The binder covered a largely hydrophobic surface of strands and loops on a lipocalin/cytosolic fatty-acid binding domain-containing protein from Tetranychus, with charged helical residues at one edge. All structures and outcomes here were computational predictions, untested by experiment.

Target sequence (possibly one domain of the protein): MKMIATLFFVFAFASPAFGGWFGWCPTPPAAPEGTDITKIAGRWYEIARPTKASENGLTCVTSDFTLRPDGDYNITNLGLKPDGSKAGEYGEAKRTDSQSLLNVYSFAVKLPFPIGFNIAEADYDDYFVAYTCIGVPPFFTSKHAWILSRKNTMDADKLKRLTDLVINQYGVEPAEIEVTPQKDCKYWPVPQ

Starting design, a 64-residue minibinder: QSLLNFLDDEEMERMARAIRIVIENHKERKENGDDEVEEGEVVYTDEEIEAYKELLEILKKKLA

Backbone model:
Amino acid sequence: MKMIATLFFVFAFASPAFGGWFGWCPTPPAAPEGTDITKIAGRWYEIARPTKASENGLTCVTSDFTLRPDGDYNITNLGLKPDGSKAGEYGEAKRTDSQSLLNVYSFAVKLPFPIGFNIAEADYDDYFVAYTCIGVPPFFTSKHAWILSRKNTMDADKLKRLTDLVINQYGVEPAEIEVTPQKDCKYWPVPQ
Amino acid sequence: QSLLNFLDDEEMERMARAIRIVIENHKERKENGDDEVEEGEVVYTDEEIEAYKELLEILKKKLA
Repeated sequence: MKMIATLFFVFAFASPAFGGWFGWCPTPPAAPEGTDITKIAGRWYEIARPTKASENGLTCVTSDFTLRPDGDYNITNLGLKPDGSKAGEYGEAKRTDSQSLLNVYSFAVKLPFPIGFNIAEADYDDYFVAYTCIGVPPFFTSKHAWILSRKNTMDADKLKRLTDLVINQYGVEPAEIEVTPQKDCKYWPVPQ
Repeated sequence: QSLLNFLDDEEMERMARAIRIVIENHKERKENGDDEVEEGEVVYTDEEIEAYKELLEILKKKLA
């Protein structure tokens, strides 16, 4: 039993993206019935982000999910640096056996494992909330969320509800999520 | 943005310290032949430790 349980924990533990729920990370709620990961395709405007991501000073941030023939996505994150130049980050999101979990890989920073992004809630024509937790159990955890929208604005009551969701159900500290500046933006083209 | 851009220097340093502990504990377990696993204990495979060593090098570079 111990050896079998150890092997099971090792396999469950072998991926920090899957380990977004590993160790001290909260267990995500079940995906809503009818969740269809292909419906996140297209452009999303970043409405809220991890507070620490603001160290780059990016504004007018978008995330583009380009559906590939194999059902995975190319991800293009674009933004405006303080000096007015383009910021770009490229990667991919791979589907898992879960309709609410994507394994995200950066092309710029080659990690030995994916980062797991859980879809906490989605209304595919309106908004998309992503959550990640990275840990080195039992010594370290870090919990973060993004709130994305099909428009570059979001109603204040909706933003509050979604922010409260990630705080109350995912344990994101209120100080660790912030609004992304999206005022008076000229956006970079959607990738082809 | 990229995965690591949502971590500040303090979090990266805390992660690096945690990784060092996990690597050292793994080394000690192997040297002492301690293969018993208590219920609830986190025991890493050699492959997981190698991944953490790679992550540690990435963190050290970003913190430099």

The binder's N-terminal loop lay against the target's strands. Its first helix met target V136, F139 and F140, and its second met target L111, P112 and F113. All replacements were in the binder, and target residues are labeled as such.

## Candidate 1

With I21N + V42A included, the binder was predicted to underperform the starting design. N21 still met target F139, and A42, like the valine, only grazed target P137. The binder shifted, and Y52 lost its hydrogen bond to the backbone of target G135. Both new side chains offered less hydrocarbon to a nonpolar surface, which may explain the loss.

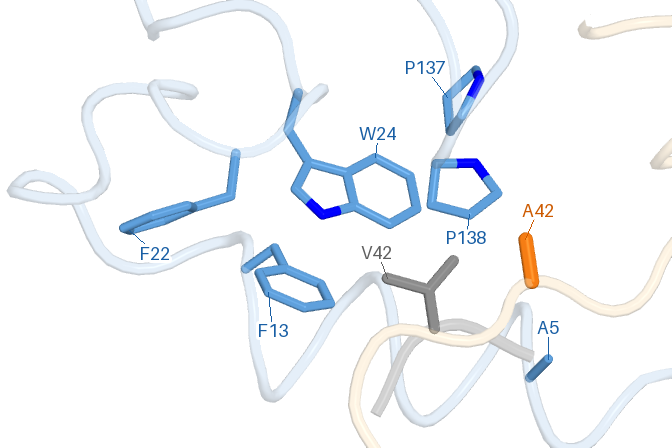
V42A near target W24, P137 and P138, with the old side chain gray, the new one orange and target residues blue. Dashes in these pictures mark polar contacts in a single prediction; some don't hold up in repeat predictions, and the text doesn't count them.

## Candidate 2

Modeling suggested that, upon M15F + Y44F + T45K, the binder lost affinity. F15 added target V136 to the methionine's partners, target I134 and F140, but the binder moved and I19 left target V136. Lacking a hydroxyl, F44 could not keep the hydrogen bond to the backbone of target P137. Position 45 stayed off the interface. Crowding at 15 and the missing bond were both plausible causes.

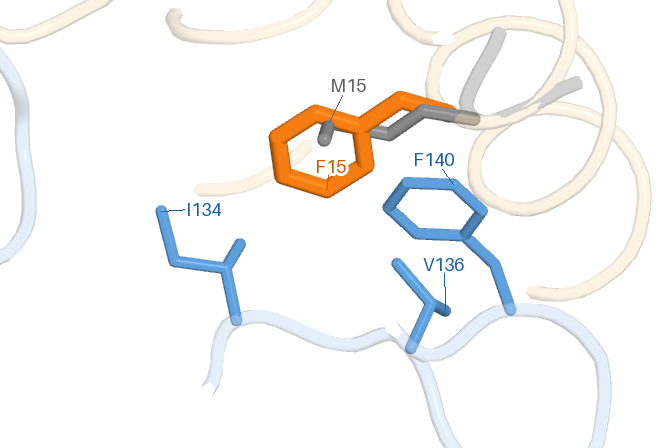
M15F beside target I134, V136 and F140.

## Candidate 3

In a word, the prediction for S2N + F6I + Y52L was better. N2 stayed against target E89. I6 kept target I134, H144 and W146 but gave up target P50 and T132, while L52 lost the tyrosine's contact with target V136 and its bond to target G135. The binder resettled, bringing M15 onto target V136. These mostly reduced contacts did not explain the gain. All three replacements were carried forward.

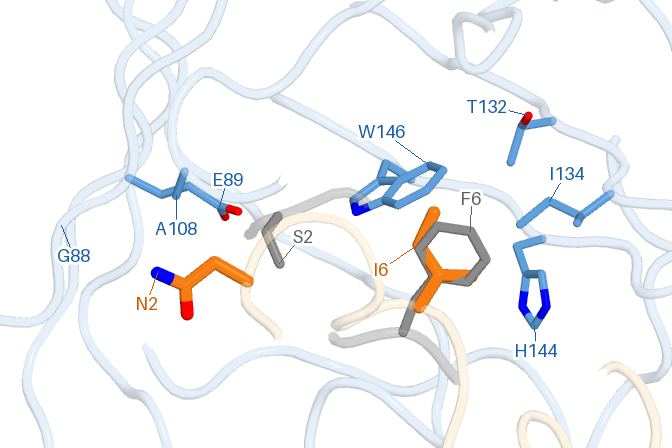
F6I and S2N among target E89, I134, H144 and W146.

## Candidate 4

For this binder, L3W + E11G + G40T was predicted to be about neutral for binding, and was not kept. In a shifted arrangement, W3 traded target I115 for target N77, V104, Y105, S106 and F117. G11 lost the glutamate's contact with target K52 and hydrogen bond to target S142, but also escaped a like charge, target E176. T40 made no lasting contact. Gains and losses may have canceled.

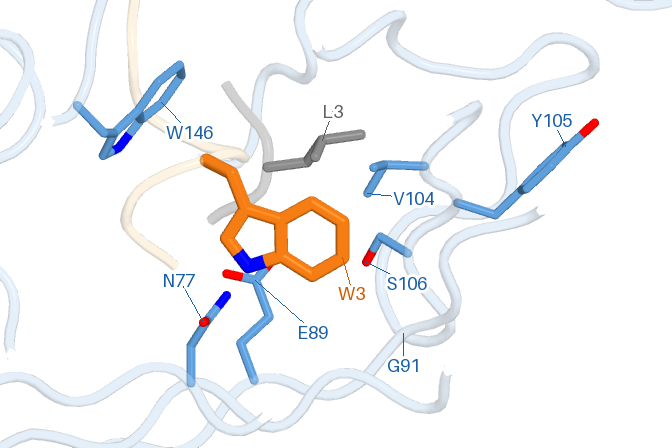
L3W near target N77, V104, Y105 and S106, with the old binder overlaid on the new pose.

## Candidate 5

With Q1M + M15L, the binder was expected to outbind the best design so far. Where glutamine had found no stable partner, M1 reached target F117 and W146, aromatic rings well suited to a flexible nonpolar chain. L15 kept target V136 and F140 and released target I134, which L3 picked up. The new N-terminal contacts probably helped, though neither replacement was tested alone. Both were retained.

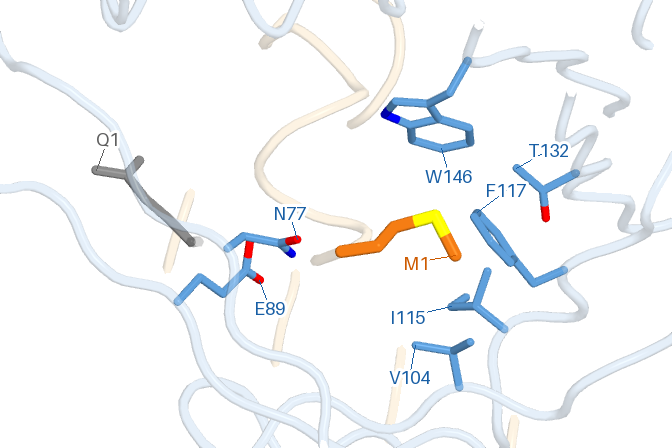
Q1M near target F117 and W146, with the old binder overlaid on the new pose.

## Candidate 6

Modeling suggested that the binder roughly retained its affinity upon N5S + L7M. S5, like the asparagine, only brushed the target around A53 and E89. M7 kept target I134 and added target F140, while L15 and L52 lost target V136. Exchanging one nonpolar chain for another at 7 seemed tolerable, but the pair was not adopted.

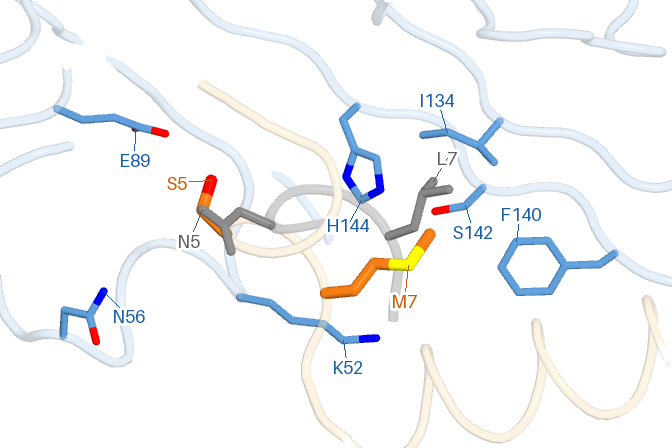
L7M and N5S near target N56, E89, I134 and F140.

## Candidate 7

Summed up in a word, L3I + E28L + E54Q was predicted to be neutral. I3 met the same target L111, I115 and I134 as its isomer leucine. Q54 still rested on target P112, and position 28 stayed clear of the target. Although the binder shifted and N2 lost a backbone hydrogen bond to target E89, the replaced positions kept their roles. The best design so far stood.

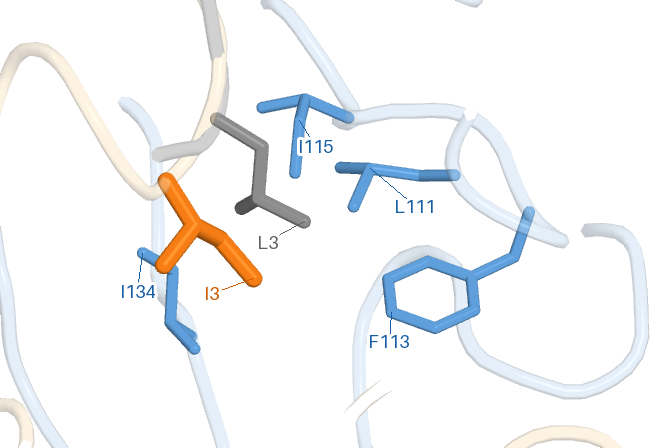
L3I among target L111, F113, I115 and I134.

## Candidate 8

R14M + E38W + E41W hindered this binder's predicted binding. M14 kept the arginine's contact with target F140 and added target W21. W41 newly reached target P138 and F139, while W38 remained unengaged. The added contacts did not account for the decline; trading three charged residues for hydrophobic ones may have carried a cost of its own.

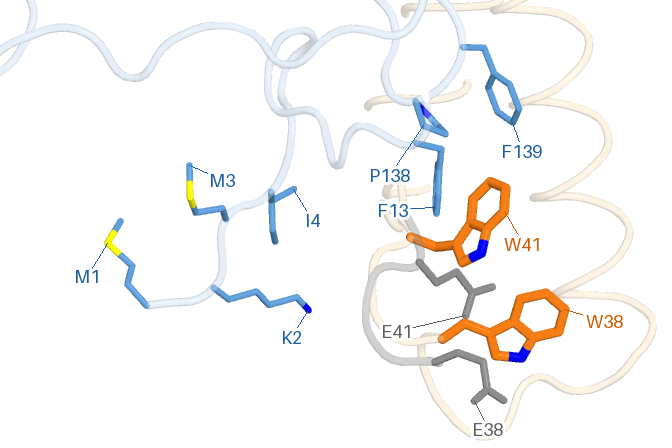
E41W and E38W near target F13, P138 and F139.

## Candidate 9

With L3E + A18V, the binder was predicted to fall far short of the best design so far. E3 left target L111 and I134 and hydrogen-bonded to the backbone of target Y105 and S106, placing a charge beside nonpolar target V104 and I115. V18 added target F140 to the alanine's partners, target V136 and F139, but I21 and V22 both lost target F139. The poorly placed charge, the bulkier valine or both could have been responsible.

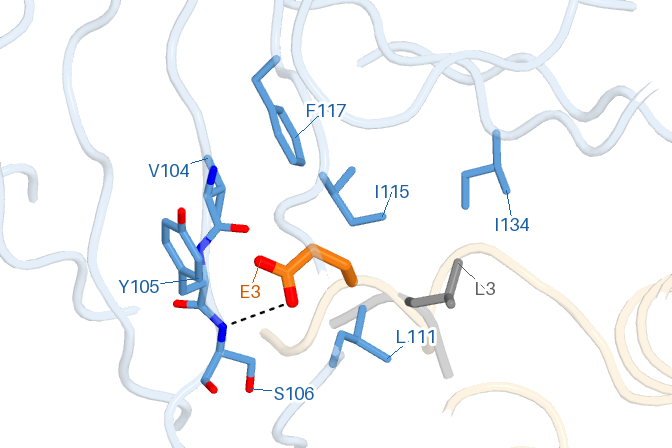
L3E near target V104, Y105, S106 and I115.

## Candidate 10

Modeling suggested that, upon L15Q + E39L, the binder lost much of its affinity. Q15 kept target F140 but lost target V136, and previously unengaged position 39 now met target P138 and F139. The binder moved, with M1 forming new backbone hydrogen bonds and L3 leaving target I134. A polar amide was probably a poor match for the hydrophobic patch around position 15.

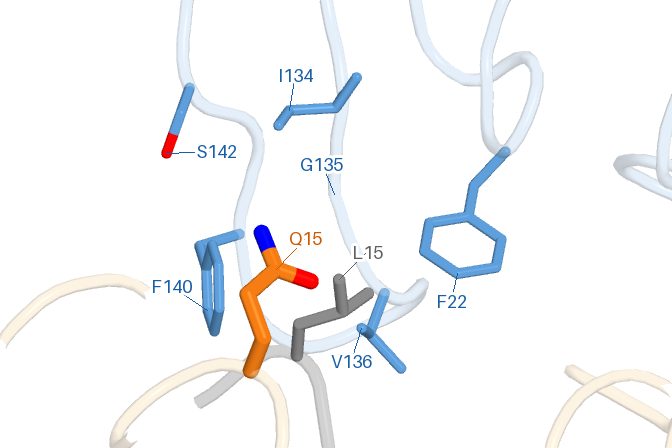
L15Q near target I134, V136 and F140.

## Candidate 11

The predicted verdict on A18V + I19V + V42G was much worse. V18 again added target F140, and I21 and V22 again lost target F139. The shorter V19 no longer reached target V136, and G42 gave up target W24 and only skimmed target P137 and P138. The repeated pattern suggested that valine at 18 pushed the helix away from target F139, although A18V was never tested alone.

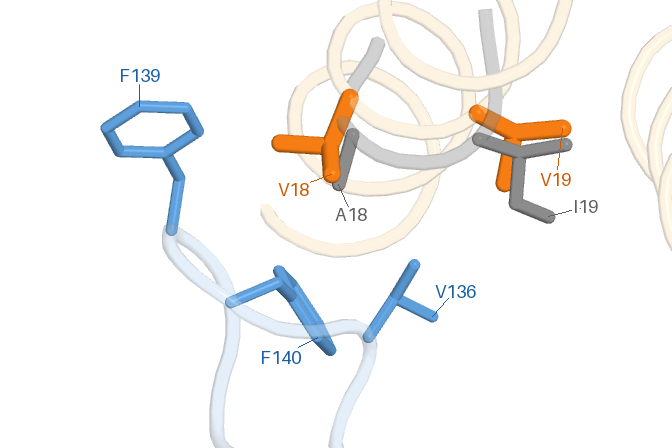
A18V and I19V facing target V136, F139 and F140.

## Candidate 12

For this binder, L7E + D8E was predicted to hinder binding. E7 left target I134 for target S54, and E8 lost the aspartate's faint contact with target K52 and E55. As the binder rearranged, L3 lost target I115 and I134. A carboxylate at 7 probably could not fill the nonpolar site that leucine and methionine had occupied.

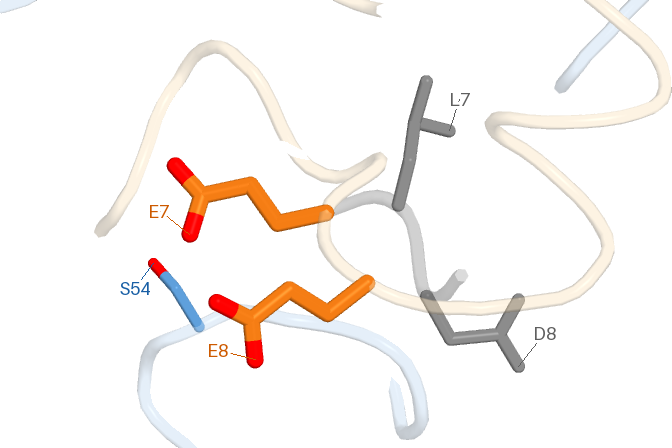
L7E and D8E with target S54, the old binder overlaid on the new pose.

## Candidate 13

With L4F + I21K + E54Q, the binder was expected to bind more tightly than the best design so far. Each position kept its partner: F4 target V109, K21 target F139, and Q54 target P112. Lysine's long hydrocarbon stem can lie against a ring, perhaps serving better than the short asparagine tried earlier. Elsewhere, N5 gained hydrogen bonds to target N56 and E89, and M1 exchanged target W146 for target I75. The gain may therefore have been indirect. All three replacements were kept.

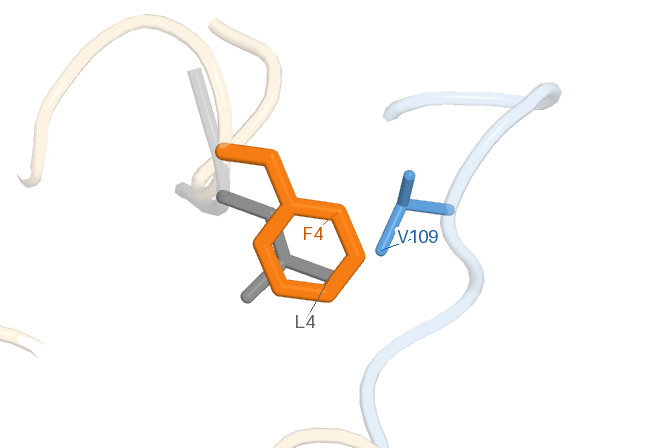
L4F against target V109.

## Candidate 14

Modeling suggested that M1V + E47R + E48Y cost the binder affinity. M1 had nestled among target I75, E89, Y90, G91, V104 and F117. In the shifted complex, V1 kept only target F117 of these, met target W146 and L148, and hydrogen-bonded through its backbone to target E46, E55, S63 and N77. L3 lost target L111 and I134. Y48 swapped target F8 for target F13, and position 47 stayed free. Short, branched valine perhaps could not fill methionine's site.

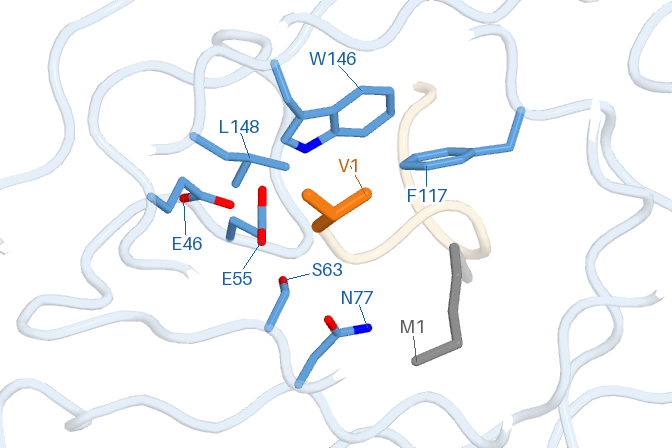
M1V among target E46, E55, F117 and W146, with the old binder overlaid on the new pose.

## Candidate 15

In brief, the prediction for L7F + L15Y + V22I was far worse. F7 kept target I134 but lost target H144, and I22 stayed on target F139. Y15 kept target V136 and F140 and gained hydrogen bonds to target S142 and the backbone of target I134. However, the binder shifted and M1 left target I75 and V104. As with phenylalanine earlier, a ring at 15 may have been too bulky.

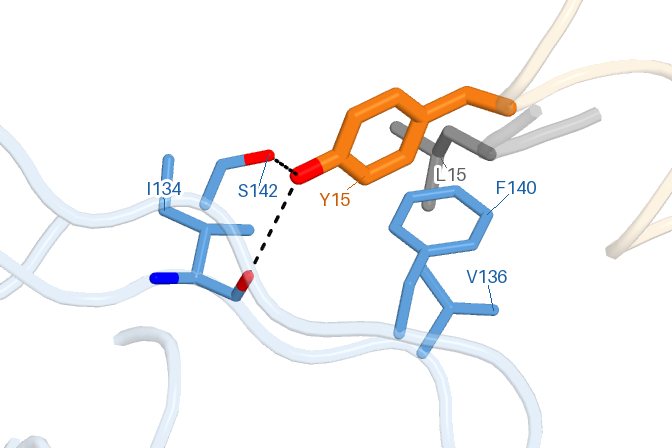
L15Y among target I134, V136, F140 and S142.

## What the predictions favored

Candidate 13 was the best overall, with a confidently modeled interface and predicted binding far better than the starting design's. It carried Q1M + S2N + L4F + F6I + M15L + I21K + Y52L + E54Q.

Final design: MNLFNILDDEEMERLARAIRKVIENHKERKENGDDEVEEGEVVYTDEEIEALKQLLEILKKKLA

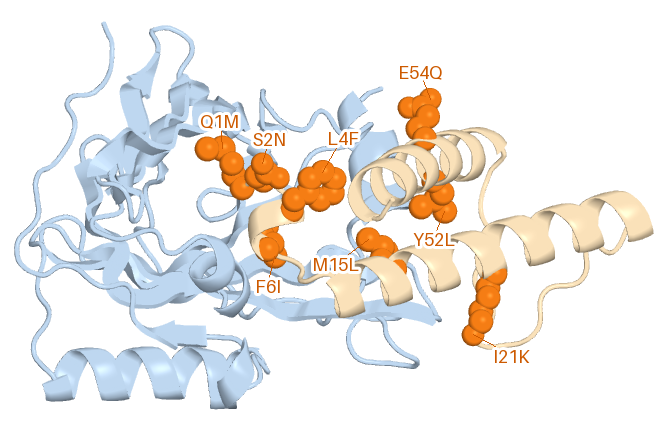
The final complex, with the target pale blue, the binder pale orange and side chains that differ from the start shown as orange spheres.

Because replacements always came in groups, these preferences were inferences. In the N-terminal loop, the predictions favored methionine at 1 near target V104 and F117, and nonpolar side chains at 3, 4, 6 and 7 against target V109, L111, I115, I134, H144 and W146. Asparagines at 2 and 5 supplied hydrogen bonds to target E89.

Against target V136, F139 and F140, they favored leucine at 15, small alanine at 18, isoleucine at 19 and a side chain with ample hydrocarbon at 21. Valine at 42 and tyrosine at 44 held target P137, while A51, Q54, L55 and I58 covered target L111, P112 and F113.

The predictions argued against glutamate at 3 or 7, aromatic or polar residues at 15, valine at 1 or 18, and a smaller residue at 42. New hydrogen bonds or hydrophobic contacts often accompanied weaker predicted binding, especially when existing nonpolar contacts were displaced.